A nanobody against a sigma-70-like protein from Dinghuibacter

The site on this sigma-70-like protein from Dinghuibacter is a largely helical surface where aliphatic and aromatic side chains lie among charged ones. A binder must cover the greasy parts closely without stranding a charge away from water or a partner. All structures and binding outcomes here are computed predictions, and none comes from experiment.

Target sequence: MHAIDLEPCVPGEIAADLDLIKRLQRKDLLAYRELIERYYSFVYMMALTLHRDETVADQYVLELFTHAWNHASGMTARGSLRSYFFKLIYAKYQRYVSMLPTIKEMV

Starting nanobody: QVQLVESGGGLVQPGGSLRLSCAASRSLSRVNENGWYRQAPGKERESVASHLFGILTIYADSVKGRFTISRDNAKNTVYLQMNSLKPEDTAVYYCTTFNFRKKHTSWGQGTQVTVSS

Structure prediction before any mutation:
């Protein structure tokens, strides 16, 4: 998990992410659509890899993009949006794992 | 591969109302973008309304306050309620669904709306 660091952003990608973050903080609806277009596949495929379940992957997409819309004030200019979504995916997955009684009880 | 079928078009007087329906041939993902476009004779096709994730709506400035997009998940149907219709709303209206994963837009065949005295 810790070895799965995202590559450093290229300069153009950082500038695009910063612009998108500013617009989202102003509740720009077109920015939200751009955010989804850019990061949908990343969130969906990561969740699908973790769960092997398309219905659960759809839930990740819905929850994480809804969270991003409602909490854009918490996005920072220091990180990439890719890293932002990776952290949300990982946090949601760890909560899921911690709630599996068989795995928890075996440890 | 989803088929979209529009209905509810017709002839209506200025100031009148119509409700367009778009029935999908299979269940639409809750995370697709659903939309309506229109094309008047001799004009480019334009976006009219979009419904994103069942949370957010985007309208063309020319229809804000008059048109409302909505979705009935149980019926697999997207609606466009059109109020206070004007002659310039005359066009063929197409419903769409966009799959963000596949980057693919499915289009209906269109329904004619004519606003005339």
């Amino acid at each position: 998990m810790h070895a799965i660091d995202l590559e450093p952003c290229v300069p153009g990608e950082i500038a695009a992410d910063l612009d998108l973050i500013k617009r989202l903080q102003r509740k720009d609806l077109l920015a939200y659509r751009e955010l989804i277009e850019r990061y949908y596949s990343f969130v969906y495929m990561m969740a699908l890899t973790l769960h092997r379940d398309e219905t659960v992957a759809d839930q990740y997409v819905l929850e994480l993009f809804t969270h991003a819309w409602n909490h854009a004030s918490g996005m920072t200019a220091r990180g990439s949006l890719r890293s932002y979504f990776f952290k949300l995916i990982y946090a949601k997955y760890q909560r899921y794992v911690s709630m599996l009684p068989t795995i928890k009880e075996m440890v | 591969q989803v088929q979209l079928v529009e209905s509810g078009g017709g002839l209506v007087q200025p100031g009148g109302s119509l409700r367009l329906s778009c029935a999908a041939s299979r269940s639409l993902s809750r995370v697709n973008e659903n939309g309506w476009y229109r094309q008047a004779p001799g004009k480019e096709r334009e976006s009219v309304a979009s419904h994103l994730f069942g949370i957010l709506t985007i309208y063309a400035d020319s229809v804000k306050g008059r048109f409302t997009i909505s979705r009935d998940n149980a019926k697999n149907t997207v609606y466009l309620q059109m109020n206070s219709l004007k002659p310039e709303d005359t066009a063929v209206y197409y419903c769409t669904t966009f799959n963000f994963r596949k980057k693919h837009t499915s289009w209906g065949q269109g329904t004619q709306v004519t606003v005339s005295s």

Numbering runs sequentially along each chain, not by an antibody scheme. At the start, the nanobody's CDR2 loop lies against target L29, Y32, I36 and nearby hydrophobic residues, CDR3 reaches target E37, Y40 and Y44, and E33 of CDR1 forms a salt bridge with target R33. Every substitution is in the nanobody, and each candidate is built on and compared with the incumbent, the best design so far.

The first candidate is F100V/R101W, in CDR3. F100 rests against target I36, E37 and Y40, and R101 against target Y40 and Y44. When the pair is introduced, the predicted complex is much weaker. No reliable pose emerges. Valine probably cannot cover what the phenyl ring does, and tryptophan trades a flexible cation for rigid bulk, but either could be responsible.

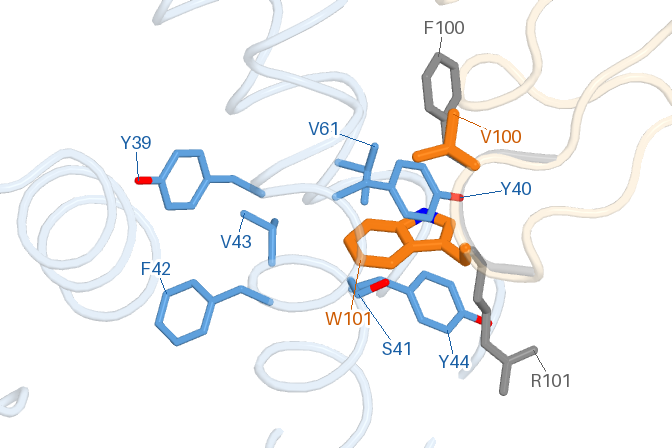
F100V/R101W laid onto the earlier pose near target Y40, Y44 and V61, with old side chains gray, new ones orange and target residues blue. The close-ups each come from a single predicted structure, whose polar contacts are dashed; only those that persist from model to model count as bonds in the text.

In F98E/R101K, the substitutions replace a CDR3 ring that grazes target R33 and the arginine lying on target Y40 and Y44. They seem to hurt predicted binding, and the nanobody's placement becomes uncertain. Lysine keeps the charge but lacks the flat guanidinium group that suits tyrosine rings, which may matter, as may the new acid at 98.

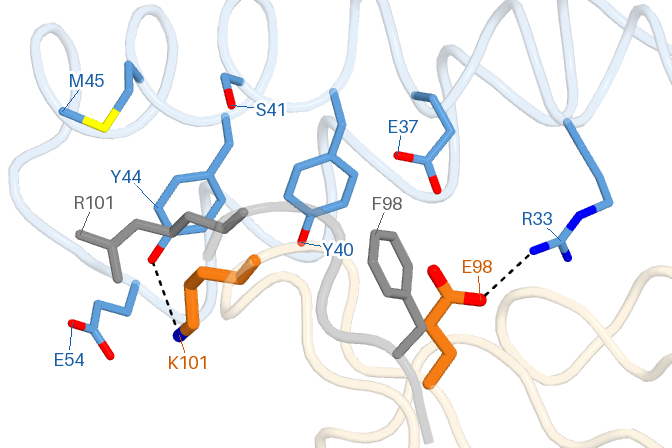
F98E/R101K beside target R33, E37, Y40, Y44 and E54.

L52W/R101S alters the same arginine along with L52, which contacts target Y32 and I36 from CDR2. Versus the incumbent, it is predicted to bind worse. Its contacts cannot be assigned with confidence. Serine is probably too short to reach the target tyrosines, and the indole may be too large for position 52.

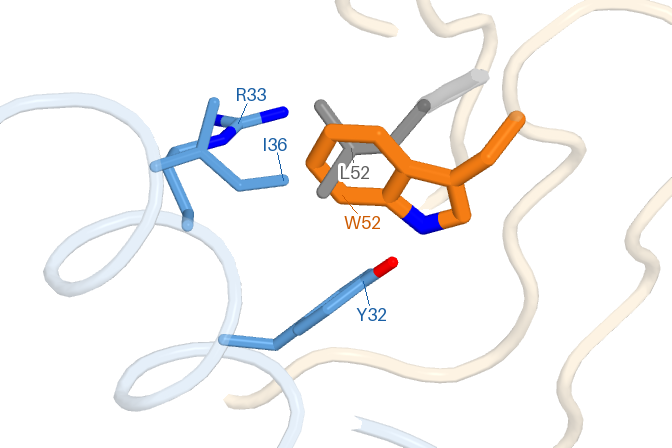
L52W with target Y32, R33 and I36.

R30S/L52D changes a CDR1 arginine that skims target L62 and the leucine against target Y32 and I36. Its affinity is estimated to be far lower than the incumbent's, with no dependable pose. The likelier culprit is the aspartate, since burying a carboxylate against hydrophobic side chains costs it its water.

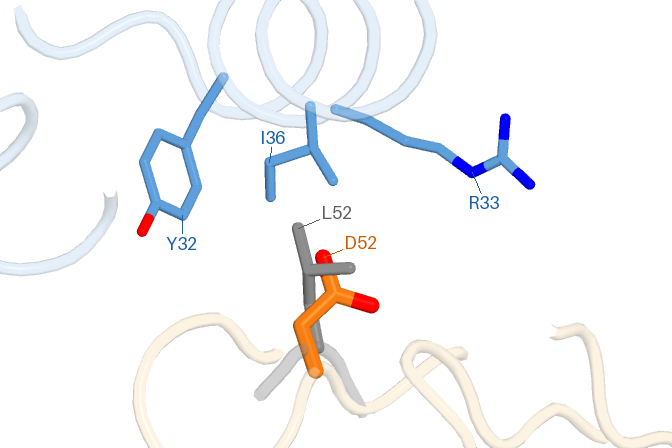
L52D laid onto the earlier pose, near target Y32, R33 and I36.

L52V/T57Q shortens that same leucine and replaces T57, which has only a glancing contact with target L29. With these substitutions, the modelled complex is weaker, and its geometry is unsettled. Valine keeps the hydrophobic character but may fall short of target Y32 and I36. The glutamine's share is unknown.

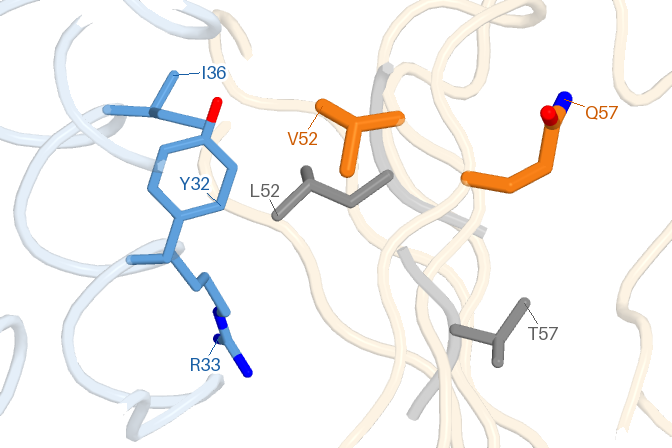
L52V/T57Q near target Y32, R33 and I36.

V31A/L56V trims two side chains: V31 sits against target Y40, V61 and L62, and L56 against target L29, Y32 and W69. The pair seems to help predicted binding and becomes the incumbent. A31 only brushes its former partners and target D58, V56 keeps all of leucine's partners, and nanobody R30 settles onto target L62. Smaller side chains may let the loops seat more comfortably, though neither is tested alone.

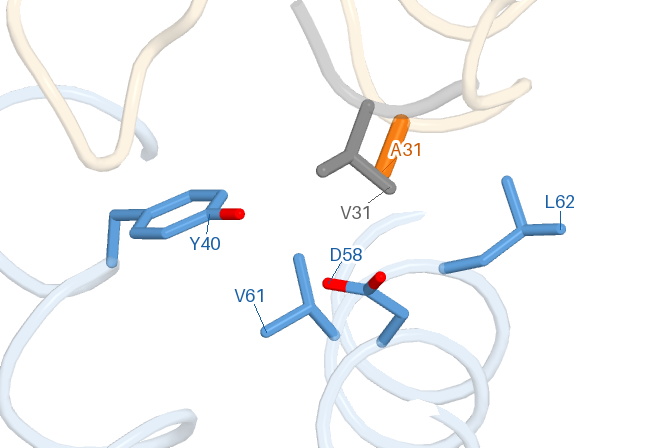
V31A among target Y40, D58, V61 and L62.

F98L/R101G replaces the ring at the edge of target R33 and the arginine on target Y40 and Y44. This candidate is predicted to bind far worse than the incumbent. L98 still grazes target R33, but G101 hardly reaches target Y40 and leaves Y44 altogether. Packing also lapses between nanobody E33 and target R33, and between nanobody I55 and target Y32. Uncovering the two tyrosines beside 101 is the most plausible cost.

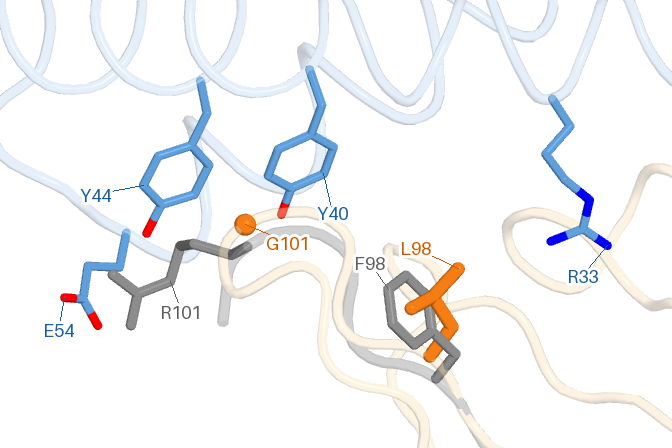
F98L/R101G with target R33, Y40, Y44 and E54.

R30I/R101D removes two arginines, one now resting on target L62 and the other on target Y40 and Y44. The estimated affinity falls far below the incumbent's, and no trustworthy pose is found. Aspartate is short and puts a negative charge in the neighbourhood of target E54, where repulsion is plausible. Every replacement of R101 so far accompanies a loss, although always with a second substitution.

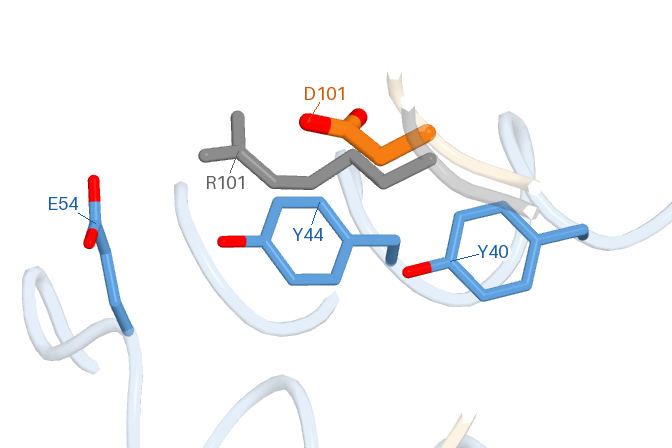
R101D near target Y40, Y44 and E54.

In L52F/K103R, the outgoing leucine contacts target Y32, R33 and I36, while the CDR3 lysine has no lasting partner. When both are introduced, the predicted complex is tighter, and they are carried forward. F52 keeps the same partners, and R103 hydrogen-bonds to the backbone of target E37. The pose shifts: nanobody S50, I55 and V56 gain target L29, L62 and T66 respectively, while nanobody R30, F53 and I55 lose target L62, Y40 and Y32. A phenyl ring may fill this space better than leucine or valine without tryptophan's bulk, but the new hydrogen bond could also contribute.

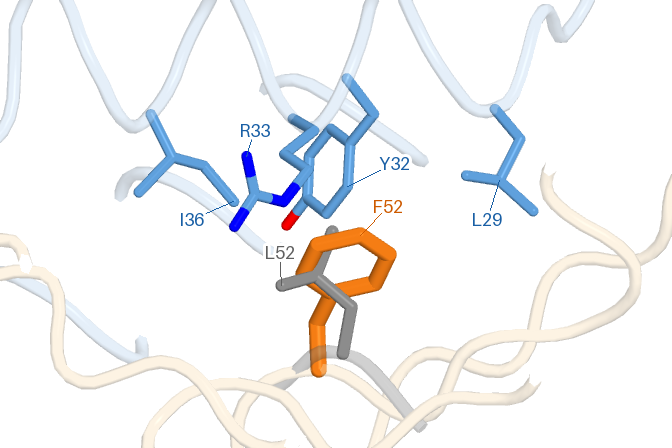
L52F against target L29, Y32, R33 and I36.

I55G/F98P acts on two residues that now lie against the target, I55 on target L62 and F98 on target R33. The pair appears to hurt predicted binding severely, leaving no credible pose. Both substitutions remove hydrophobic surface, and both may distort their loops, glycine by loosening the backbone and proline by constraining it.

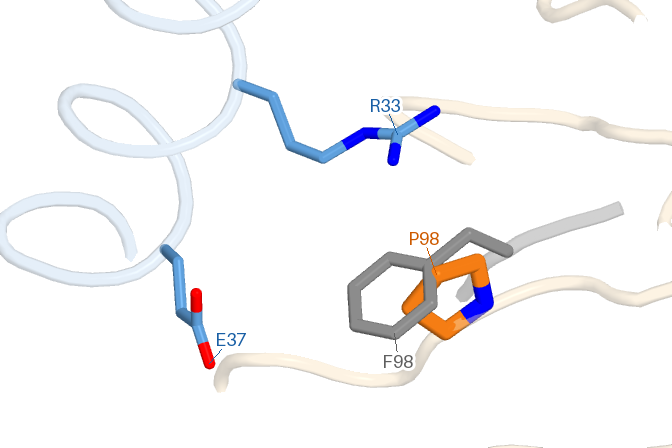
F98P near target R33 and E37.

T57I/T105E replaces two threonines. T57 now has no consistent contact, and T105, in CDR3, just reaches target R33. Versus the incumbent, this candidate is predicted to bind better, and it takes over. I57 remains out of steady contact, whereas E105 forms a salt bridge with target R33. Nanobody R103 loses its hydrogen bond to target E37. The new charge pair is the natural explanation, though an indirect effect of I57 is not excluded.

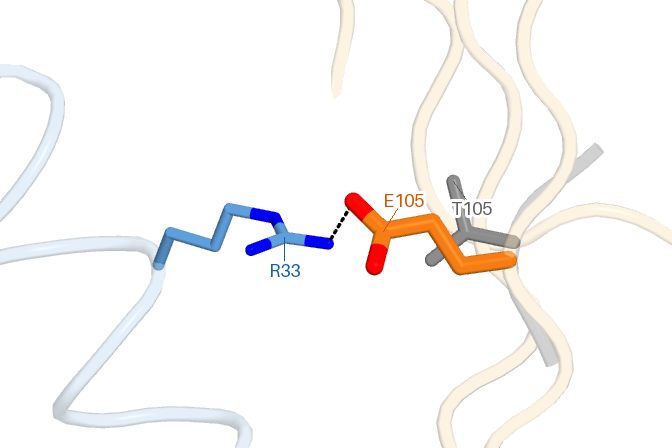
T105E and target R33.

I58F/Y59S changes neighbours in CDR2: I58 nestles against target L29, Y32 and W69, and Y59 grazes target L29. Its affinity is estimated to be much lower than the incumbent's. Neither new residue holds a contact, and the pose moves. Nanobody F52 leaves target Y32 and R33 for Y40 and V61, nanobody A31 gains target Y40, and nanobody S47 loses target L29. A ring at 58 may be too large and push this side of the nanobody away, though the missing tyrosine could also matter.

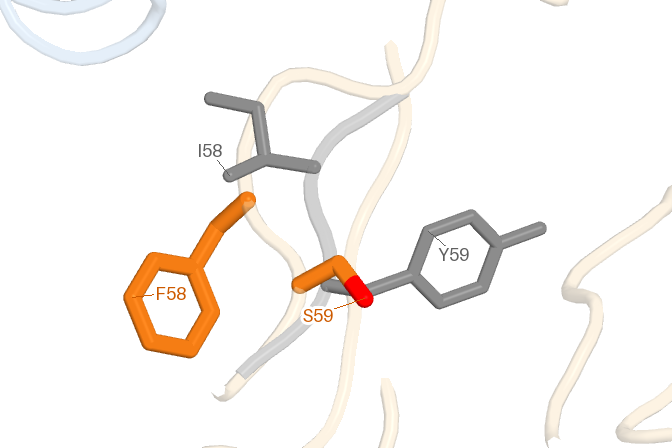
I58F/Y59S with the old binder laid onto the new pose and no target residue close enough to be drawn.

S50I/F100V enlarges a serine that touches target L29 and shrinks the ring spanning target R33, I36, E37 and Y40. With this pair, the modelled complex is much weaker and has no well-defined arrangement. Valine at 100 again accompanies a large loss, which suggests that the ring is needed, but isoleucine may also crowd position 50.

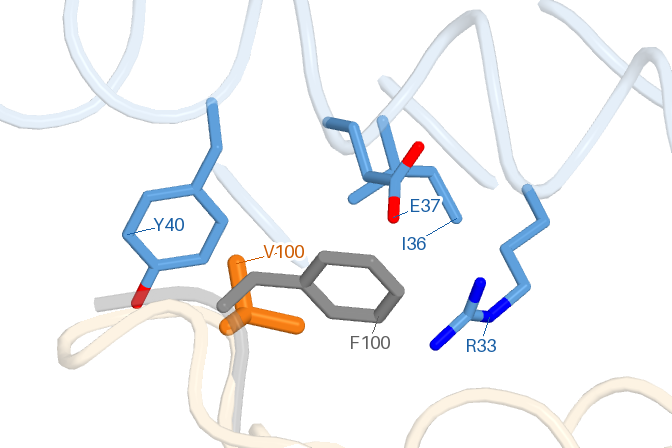
F100V laid onto the earlier pose, with target R33, I36, E37 and Y40.

I58A is a single substitution at the isoleucine contacting target L29, Y32 and W69. It seems to help predicted binding and joins the incumbent. A58 still meets target L29 and W69. Nanobody S47 leaves target L29, and it now hydrogen-bonds to target R33, as do nanobody Y37 and S50. Here the gain belongs to one substitution. Removing bulk probably lets framework residues Y37 and S47 settle around the target arginine, a reading that also fits the result with phenylalanine at 58.

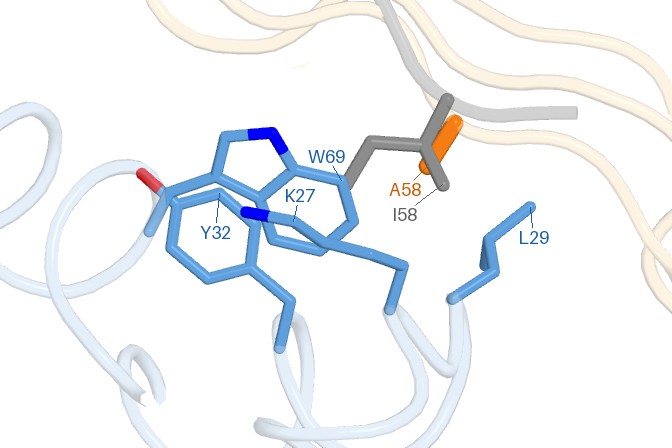
I58A beside target K27, L29, Y32 and W69.

F52L/F53L exchanges two adjacent rings, F52 on target Y32, R33 and I36, and F53 on target I36, V61, L62 and F65. It is predicted to bind far worse than the incumbent. L52 loses target Y32, and L53 trades target V61 for Y32. In the shifted pose nanobody I55 gains target Y32 and W69, but the hydrogen bonds from nanobody Y37, S47 and S50 to target R33 vanish. The rings apparently both fill the hydrophobic patch and position the polar contacts.

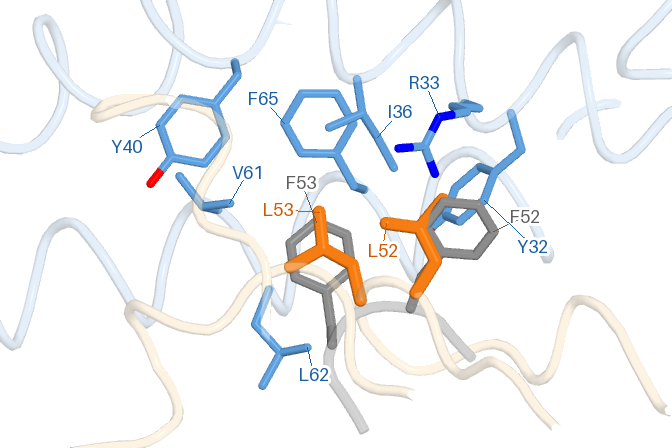
F52L/F53L with target Y32, R33, I36, V61, L62 and F65.

S50G/F100Y removes a hydroxyl bonded to target R33 and adds one to the ring on target R33, I36, E37 and Y40. The estimated affinity is close to that of the incumbent, which stays. G50 only skims target L29, which nanobody F52 now contacts, and Y100 keeps the ring's partners except target R33. Unless the two effects cancel, the serine's hydrogen bond is dispensable and either ring serves at 100.

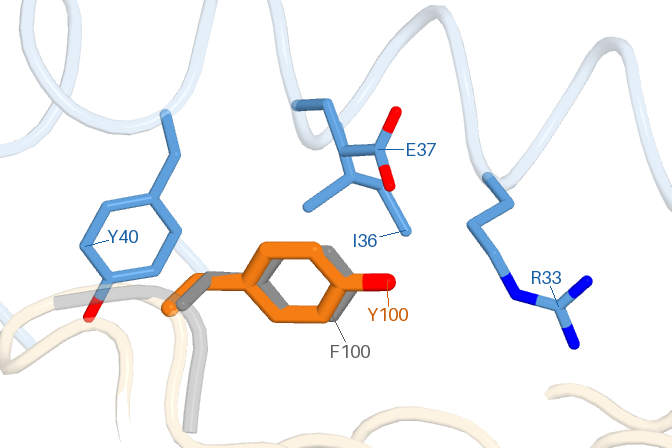
F100Y with target R33, I36, E37 and Y40.

S50N/I55M replaces the serine bonded to target R33 and the isoleucine on target L62. When these are introduced, the predicted complex is much weaker. M55 still contacts target L62, while N50 lies against target L29, and neither it nor nanobody S47 hydrogen-bonds to target R33. Since glycine is tolerated at 50 and both isoleucine and asparagine accompany losses, crowding is a reasonable inference. Methionine's greater flexibility may add to the cost.

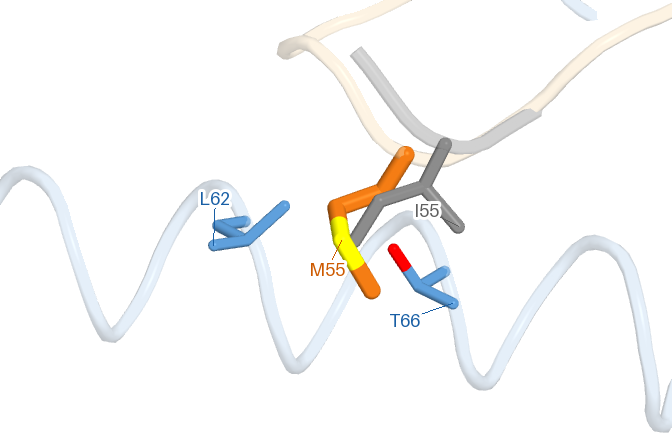
I55M near target L62 and T66.

F100Y/R103T alters the ring on target R33, I36, E37 and Y40, together with an arginine that no longer has a steady partner. The pair seems not to matter for predicted binding, and the incumbent is retained. Y100 again keeps all but target R33, and T103 makes no lasting contact. Position 103 thus appears to contribute little in this pose.

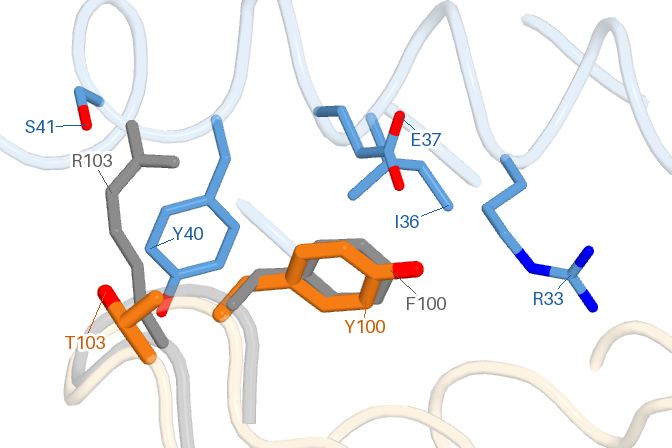
F100Y/R103T near target R33, I36, E37, Y40 and S41.

The best design overall carries V31A/L52F/L56V/T57I/I58A/K103R/T105E. It is predicted to bind far better than the starting nanobody, with a confidently modelled interface.

Final nanobody: QVQLVESGGGLVQPGGSLRLSCAASRSLSRANENGWYRQAPGKERESVASHFFGIVIAYADSVKGRFTISRDNAKNTVYLQMNSLKPEDTAVYYCTTFNFRKRHESWGQGTQVTVSS

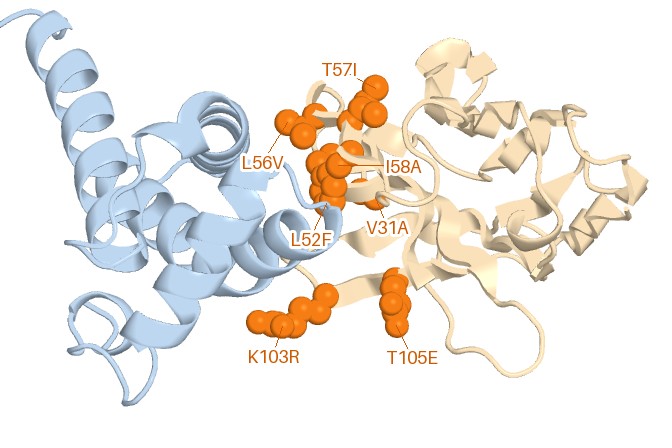
The whole final complex, with the target pale blue, the nanobody pale orange and side chains that differ from the start as orange spheres.

The predictions favor an aromatic core in the binder: F52 against target Y32, R33 and I36, F53 against target I36, V61, L62 and F65, and phenylalanine or tyrosine at 100 over target I36, E37 and Y40. Beside it they favor modest aliphatic side chains, with I55 on target L62, V56 on target Y32, T66 and W69, and A58 on target L29 and W69. Alanine also suits binder position 31, and serine or glycine suits 50.

They also favor partners for two target charges. Target R33 takes a salt bridge from binder E33 and hydrogen bonds from binder Y37, S47 and S50; an acid at binder 105 may help, although its bridge is not among the final design's main contacts. Target E54 pairs in the final model with binder R101, which also lies on target Y40 and Y44 and hydrogen-bonds to the latter.

The predictions disfavor extra bulk at binder positions 50 and 58, an acid, valine or tryptophan at 52, loss of the rings at 52, 53, 98 or 100, and replacement of I55 or R101. These cautions rest largely on paired substitutions, so they are less certain than the predicted benefit of alanine at 58.